# Reading a minibinder's interface with thioredoxin, swap by swap

A tryptophan sits on a surface loop of thioredoxin, just ahead of its Cys-Gly-Pro-Cys motif, offering a broad aromatic ring to anything that docks there. Our target is an archaeal thioredoxin, and its partner is an 89-residue helical minibinder. All the structures and binding effects described here come from computational prediction, not from bench measurements.

Target sequence: MKKMANEPNVDYPDSPVKVTDGTVGDVLAKYPLVILDCWAEWCGPCRMIAPVIEELAKELKGKVVFGKLNVDENMQTSSKYGIMAIPTMLVFKNGELIDQMVGAYPKTTLTNKIQKYL

Starting binder: EEKLYELIKEFPDFRERISKDLKKLKKNGFSDDDLMVFTVYNFAFFLKRNGAKKEIFKKFLNIVKENPEEFFSEFFENWEELKKVLGLQ

Computed backbone of the complex, before any changes:
Amino acid sequence: MKKMANEPNVDYPDSPVKVTDGTVGDVLAKYPLVILDCWAEWCGPCRMIAPVIEELAKELKGKVVFGKLNVDENMQTSSKYGIMAIPTMLVFKNGELIDQMVGAYPKTTLTNKIQKYL
Amino acid sequence: EEKLYELIKEFPDFRERISKDLKKLKKNGFSDDDLMVFTVYNFAFFLKRNGAKKEIFKKFLNIVKENPEEFFSEFFENWEELKKVLGLQ
Repeated sequence: MKKMANEPNVDYPDSPVKVTDGTVGDVLAKYPLVILDCWAEWCGPCRMIAPVIEELAKELKGKVVFGKLNVDENMQTSSKYGIMAIPTMLVFKNGELIDQMVGAYPKTTLTNKIQKYL
Repeated sequence: EEKLYELIKEFPDFRERISKDLKKLKKNGFSDDDLMVFTVYNFAFFLKRNGAKKEIFKKFLNIVKENPEEFFSEFFENWEELKKVLGLQ
């Protein structure tokens, strides 16, 4: 028997993971660099960047984990980090919030901004 | 008859915060259409978090969810006035 859950590259997702009030602590503890896409179902710009996040999750597999946090369903996390606009990406490094990116940036801009955290 | 851009005047906290966000987005090359869409959805978000009148909140959220083109068109017709209210002129 072999534990595969503790090997970062083997366990890294290649698509965004759903994050909730109940799971955010575990996700932030498990991965060194997590970017949370804070969104709502009715938010047009949030839906526009979803495919960009899907692409980046594949391209940056093993380096960044993208999470998706629905702010209507996860009020504790939303309040804790003071989310005042959507879409907002919260950048967590080693479990600590180090930055945020407000707005629906195009993929090229997001890629350049993310390089700073790698 | 209450227009959305007039309603925004009643919330200086929102106007101050959104103006800062919009100026940053404009510097990052976002078009007027992008800025208007951002403003619309984030006013709805603000009202959801801070609004006291359930009827006004339901109206905006239903329009945003069900008929975004109608909602967008109303804001497009009034965008020049809204830009003044938001300090983008």

The binder's third helix lies across target W42, the neighboring C43 to P45, and a loop running from I83 to I86. Its second helix and the loop after it reach over to target A104 and Y105. Each mutant is compared with the parent sequence, meaning the best design up to that point.

1. Carrying Y41A, the design is probably a far weaker binder than the parent sequence. Binder Y41, on the third helix, lays its ring against target W42, C43, G44 and P45. With alanine there, no reliable binding arrangement emerges, presumably because a methyl group cannot cover that stretch. Tyrosine stays.

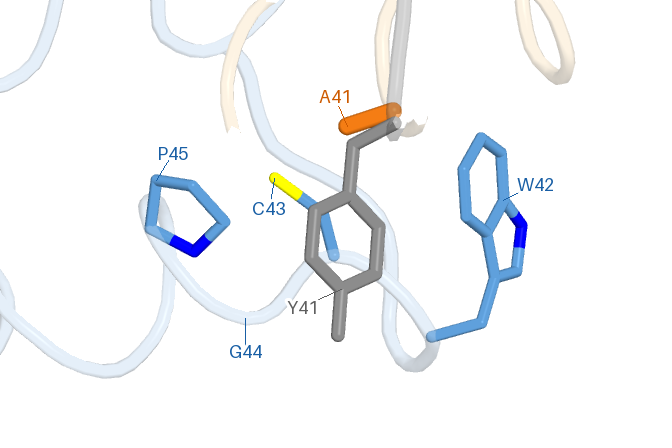
Y41A overlaid on the parent's pose beside target W42, C43, G44 and P45, with the old side chain gray, the new one orange and target residues blue. Each close-up shows one of several predicted models, with close polar atoms joined by dashes; a bond that most other predictions lack is treated as absent in the text.

2. The swap is N28D, and the predicted verdict is stabilizing for binding. On the second helix, N28 rests against target Y105. Aspartate keeps that contact and adds a hydrogen bond, plausibly because a carboxylate is a good acceptor for a tyrosine hydroxyl. The gain comes even though binder R17 loses its hydrogen bond to the target M84 backbone and binder K24 now sits near the similarly charged target K113. This mutant becomes the parent sequence.

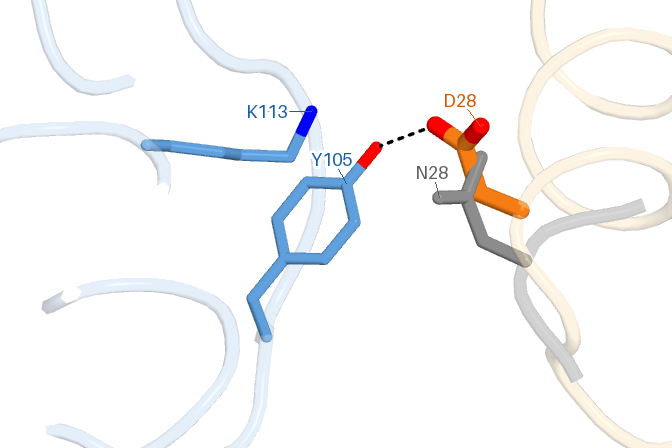
N28D with target Y105 and K113.

3. With F38I and N42Y, the binder may well bind the target far less avidly. Both sit on the third helix, where F38 covers target V102 and G103, while N42 touches target A85 and hydrogen-bonds to the I86 backbone. The mutant has no convincing docked position. Isoleucine may lack the reach, or tyrosine may be too bulky so near the target backbone, but their effects cannot be separated. Neither is kept.

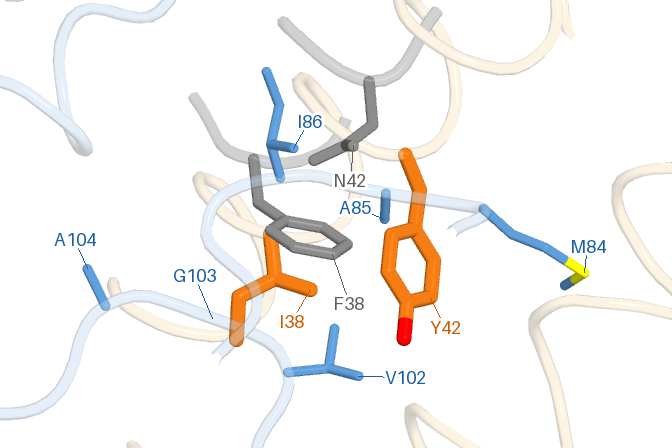
F38I and N42Y with target M84 to I86 and V102 to A104.

4. Next to the parent sequence, the F30L mutant is predicted to bind the target better. In the loop after the second helix, F30 contacts target A104 and Y105, whereas leucine contacts only Y105. Elsewhere, binder K48 gains a salt bridge with target D72. A smaller hydrophobic side chain may let the binder settle more comfortably, though the link to that distant bridge is uncertain. L30 joins D28 in the parent sequence.

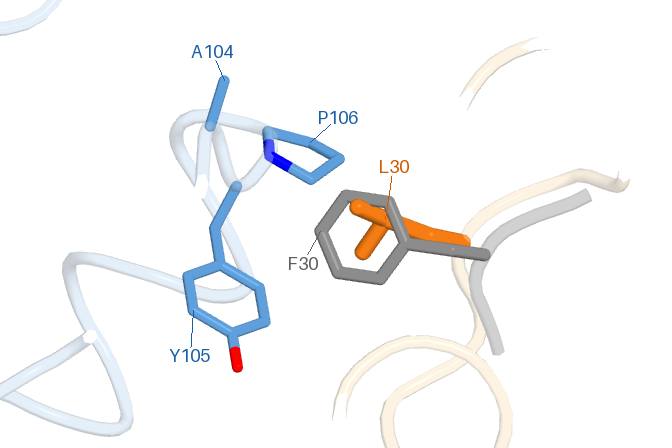
F30L with target A104, Y105 and P106.

5. Carrying R17Y, the design probably binds much as the parent sequence does. Arginine and tyrosine both lean on target M84 from the second helix, and tyrosine adds a hydrogen bond to its backbone. Binder R49 also gains packing and a backbone hydrogen bond at M84, but gives up its bond to target S78. The changes appear to even out, and R17 stays.

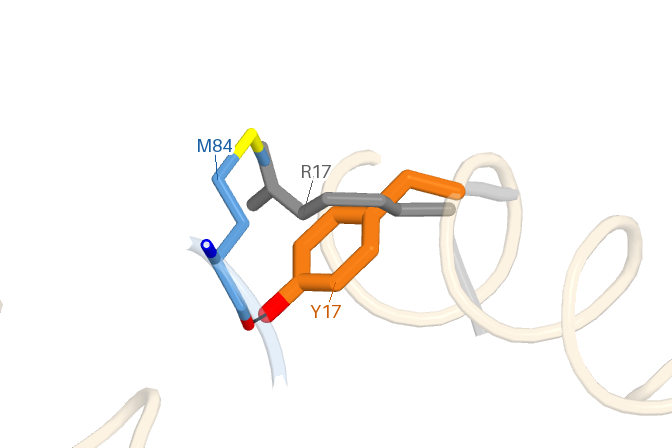
R17Y beside target M84.

6. For D28F, the computed verdict is strongly destabilizing for binding. In the current parent, binder D28 touches and hydrogen-bonds to target Y105 and also forms a salt bridge with target K113. Phenylalanine is bulkier and can make neither polar interaction, which likely explains why the mutant cannot be placed on the target with confidence. Aspartate is retained.

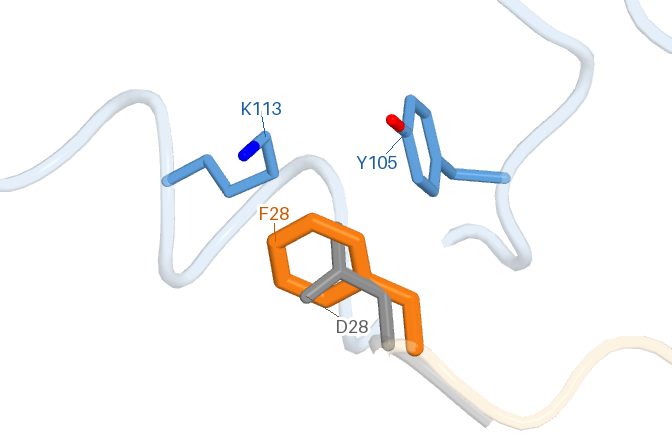
D28F with target Y105 and K113.

7. With F60L, the binder may well hold the target just as before. Position 60, on the fourth helix, makes no consistent target contact with either side chain. Binder F57 and L61 lose their contacts with target W42, and binder K48 loses its salt bridge to target D72. Those losses carry no clear cost, hinting that the contacts are secondary. The parent sequence stands.

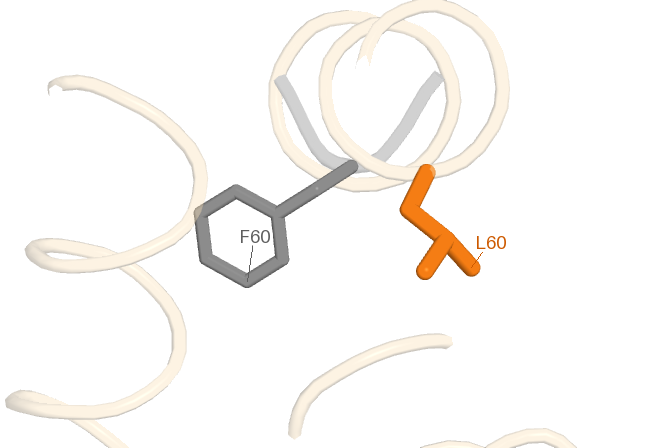
F60L with the old binder overlaid on the new pose and no target residue close enough to draw.

8. Next to the parent sequence, the mutant with L30I and A44L is predicted to bind far better. The partners are unchanged: loop residue 30 still meets target Y105, and residue 44 on the third helix still meets target W42. Leucine could cover more of the tryptophan ring than alanine does, and isoleucine's branching could suit the loop. Since the swaps arrive together, neither can claim the credit alone. Both are carried forward.

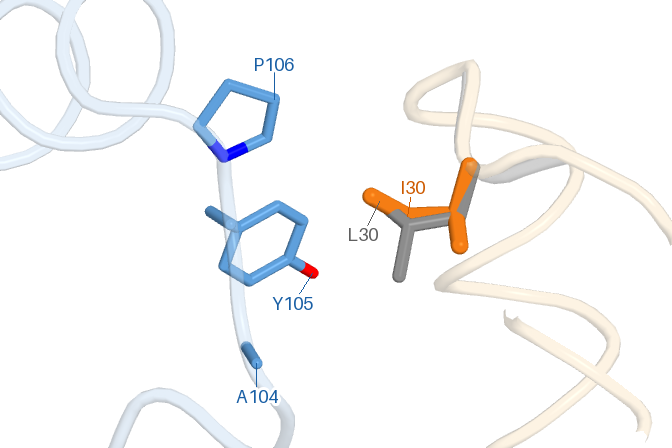
L30I with target A104, Y105 and P106.

9. Carrying Y41F, the design is probably no stronger or weaker a binder than the parent sequence. Phenylalanine covers the same target stretch, W42 through P45, and binder R49 picks up a contact with target M84. Set beside the alanine result, this suggests that the ring does the work at position 41 and the hydroxyl is dispensable. The parent keeps Y41.

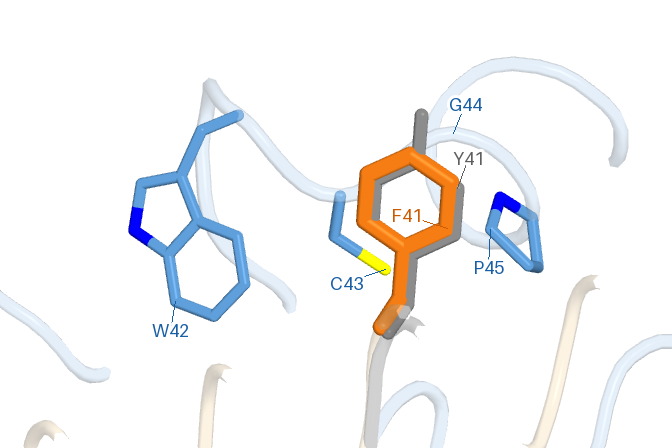
Y41F against target W42, C43, G44 and P45.

10. The swaps are Y41K and L61F, and the prediction is a large destabilization of binding. In the parent, Y41 spans target W42 through P45 and L61 reaches W42 from the fourth helix. The mutant yields no trustworthy complex. Trading a ring for a flexible, charged chain would fit the earlier results at position 41, but extra bulk at 61 may contribute too. Both are dropped.

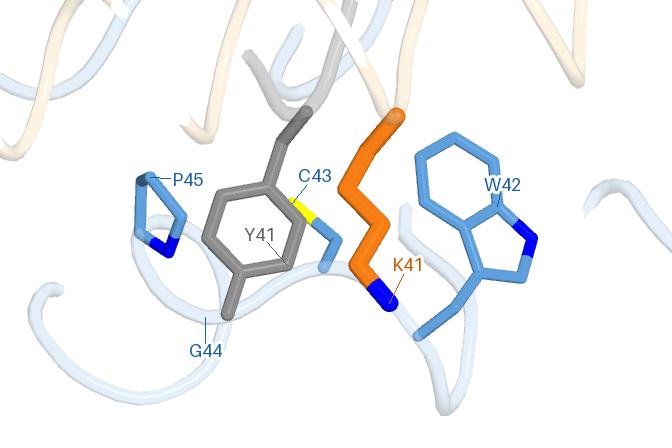
Y41K against target W42, C43, G44 and P45.

11. With L44M, the binder may well bind the target much less avidly. Leucine and methionine both lie against target W42, so the contacts alone do not explain the drop. One possibility is that branched leucine fits the ring snugly, while the longer, more flexible methionine is costlier to hold in place. L44 stays.

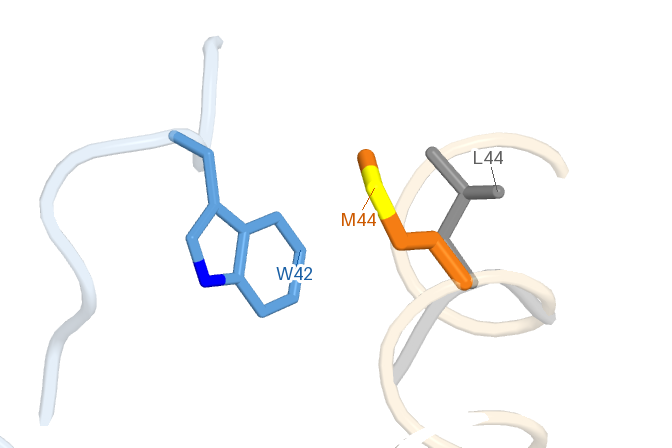
L44M beside target W42.

12. Next to the parent sequence, the K48R mutant is expected to bind about equally well. From the third helix, both side chains touch target W42 and form a salt bridge with target D72, although arginine loses lysine's additional packing against D72. Either positive residue seems to serve here, and K48 remains.

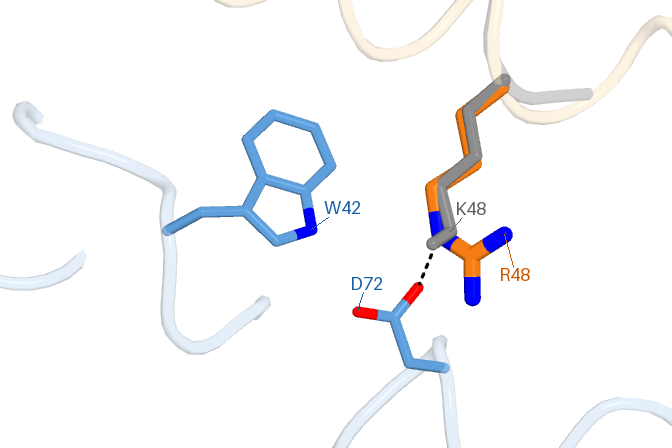
K48R with target W42 and D72.

13. Carrying F45K, the design is probably a much weaker binder than the parent sequence. Binder F45 projects from the third helix into a hydrophobic hollow lined by target W42, V71, I83, M84, A85 and I86. With lysine, no dependable docking is found. The likely reason is that the swap removes a space-filling ring and puts a charge in greasy surroundings. F45 is kept.

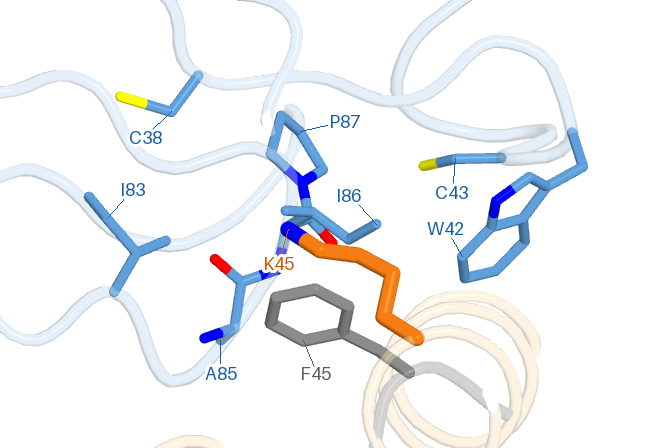
F45K overlaid on the parent's pose, among target residues including W42, I83, A85 and I86.

14. For D21E, the modelled verdict is neutral for binding. This second-helix residue touches target V102 as either aspartate or glutamate. The swap preserves the charge and adds a methylene group without finding a new partner, so the exact length seems unimportant. The parent keeps D21.

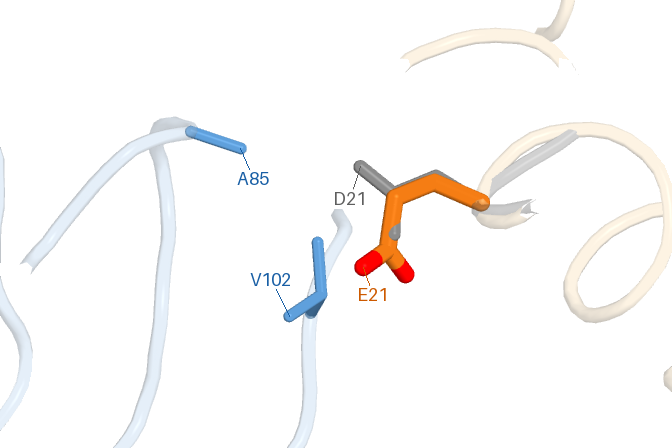
D21E with target A85 and V102.

15. With N42E and L44A, the binder may well hold the target far less tightly. In the parent, N42 contacts target A85 and hydrogen-bonds to the I86 backbone, while L44 lies on target W42. The mutant has no credible bound arrangement. Alanine offers the tryptophan less surface, and glutamate is longer than asparagine, charged and missing its hydrogen-bond donor. Earlier parents dock with A44, which casts suspicion on N42E without isolating it. Neither swap is kept.

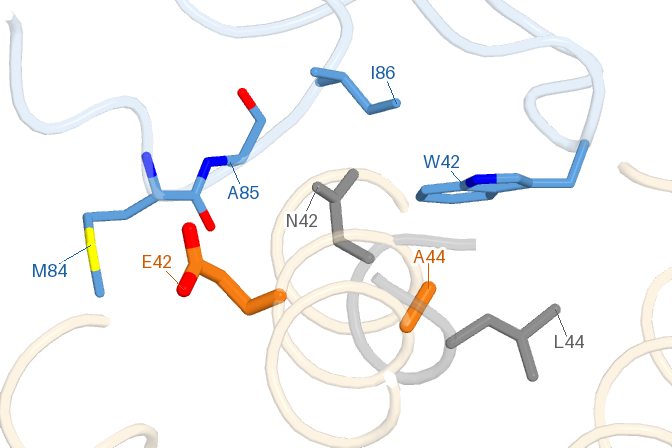
N42E and L44A with target W42, M84, A85 and I86.

16. Next to the parent sequence, the R17V mutant is predicted to bind just about as well. In this parent, binder R17 both touches target M84 and hydrogen-bonds to its backbone. Valine keeps only the packing, and binder R49 also comes into contact with M84. As with tyrosine at this position, the hydrogen bond appears to make little difference. R17 stays.

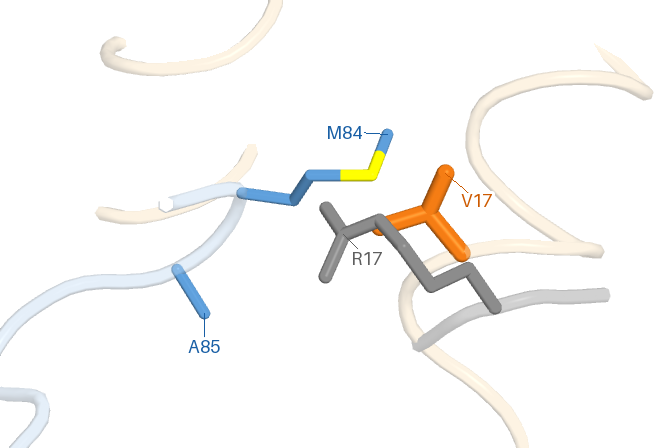
R17V beside target M84 and A85.

17. Carrying R17K and V37L, the design probably binds no differently from the parent sequence. Lysine loses arginine's backbone hydrogen bond and only grazes target M84 and A85. On the third helix, V37 rests on target P45, whereas leucine merely brushes P45 and M48. Loosening both contacts has no evident cost, suggesting that they are peripheral. The parent is unchanged.

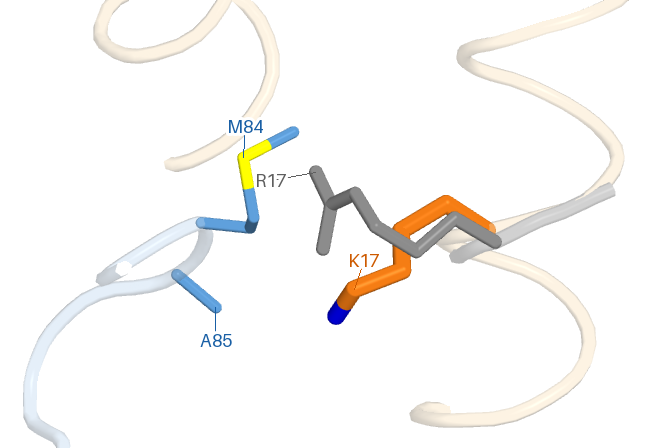
R17K beside target M84 and A85.

18. The swap is K24M, and its predicted effect on binding is neutral. On the second helix, K24 places its positive charge near target K113. Methionine removes that pairing and makes glancing contact with target Y105. Relieving a repulsion might sound helpful, but flexible lysines surrounded by water may repel only weakly to begin with. K24 remains.

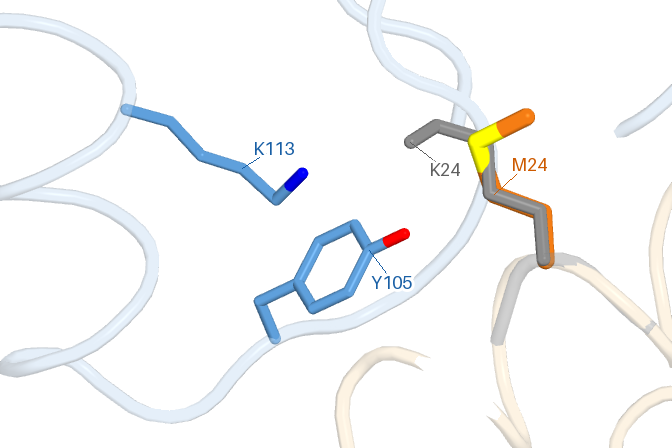
K24M with target Y105 and K113.

The best design overall is mutant 8, which differs from the start by N28D, F30I and A44L and is predicted to bind far better, with a confidently modelled interface.

Final binder: EEKLYELIKEFPDFRERISKDLKKLKKDGISDDDLMVFTVYNFLFFLKRNGAKKEIFKKFLNIVKENPEEFFSEFFENWEELKKVLGLQ

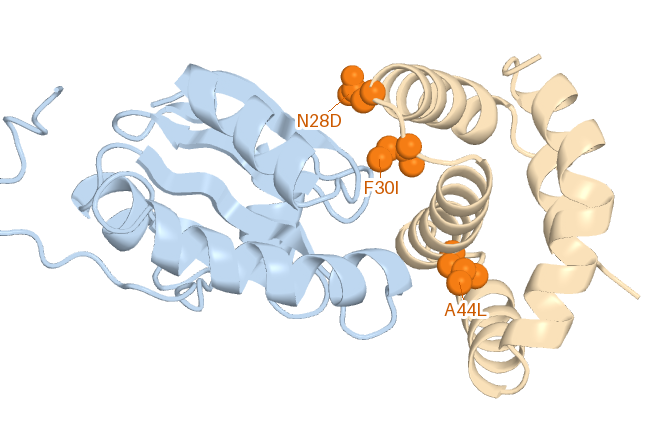
The whole final complex, with the target pale blue, the binder pale orange and the side chains that differ from the start as orange spheres.

What does this thioredoxin want from a binder? The predictions favor a helix that presents well-fitted hydrophobic side chains around target W42. That means an aromatic ring at binder position 41, either tyrosine or phenylalanine, along the W42 to P45 stretch, phenylalanine at 45 in the hollow beside the I83 to I86 loop, and leucine at 44 against the tryptophan itself. Binder N42, which bonds to the target backbone, and F38, which covers target V102 and G103, also look worth preserving, though each is changed only alongside another swap.

At the patch around target Y105, the predictions favor aspartate at binder position 28, where it can accept a hydrogen bond and pair with target K113. They also favor a branched aliphatic residue at 30: leucine outranks phenylalanine, and the best design carries isoleucine. Binder positions 17, 21, 24, 37, 48 and 60 tolerate the swaps tried, with no clear predicted gain.

The changes to avoid, by these predictions, are stripping the ring from 41, putting charge into the hydrophobic center, and replacing the aspartate at 28 with a bulky nonpolar ring. Even methionine for leucine at 44 fares badly, suggesting that next to this tryptophan a side chain needs a suitable shape as well as a hydrophobic surface.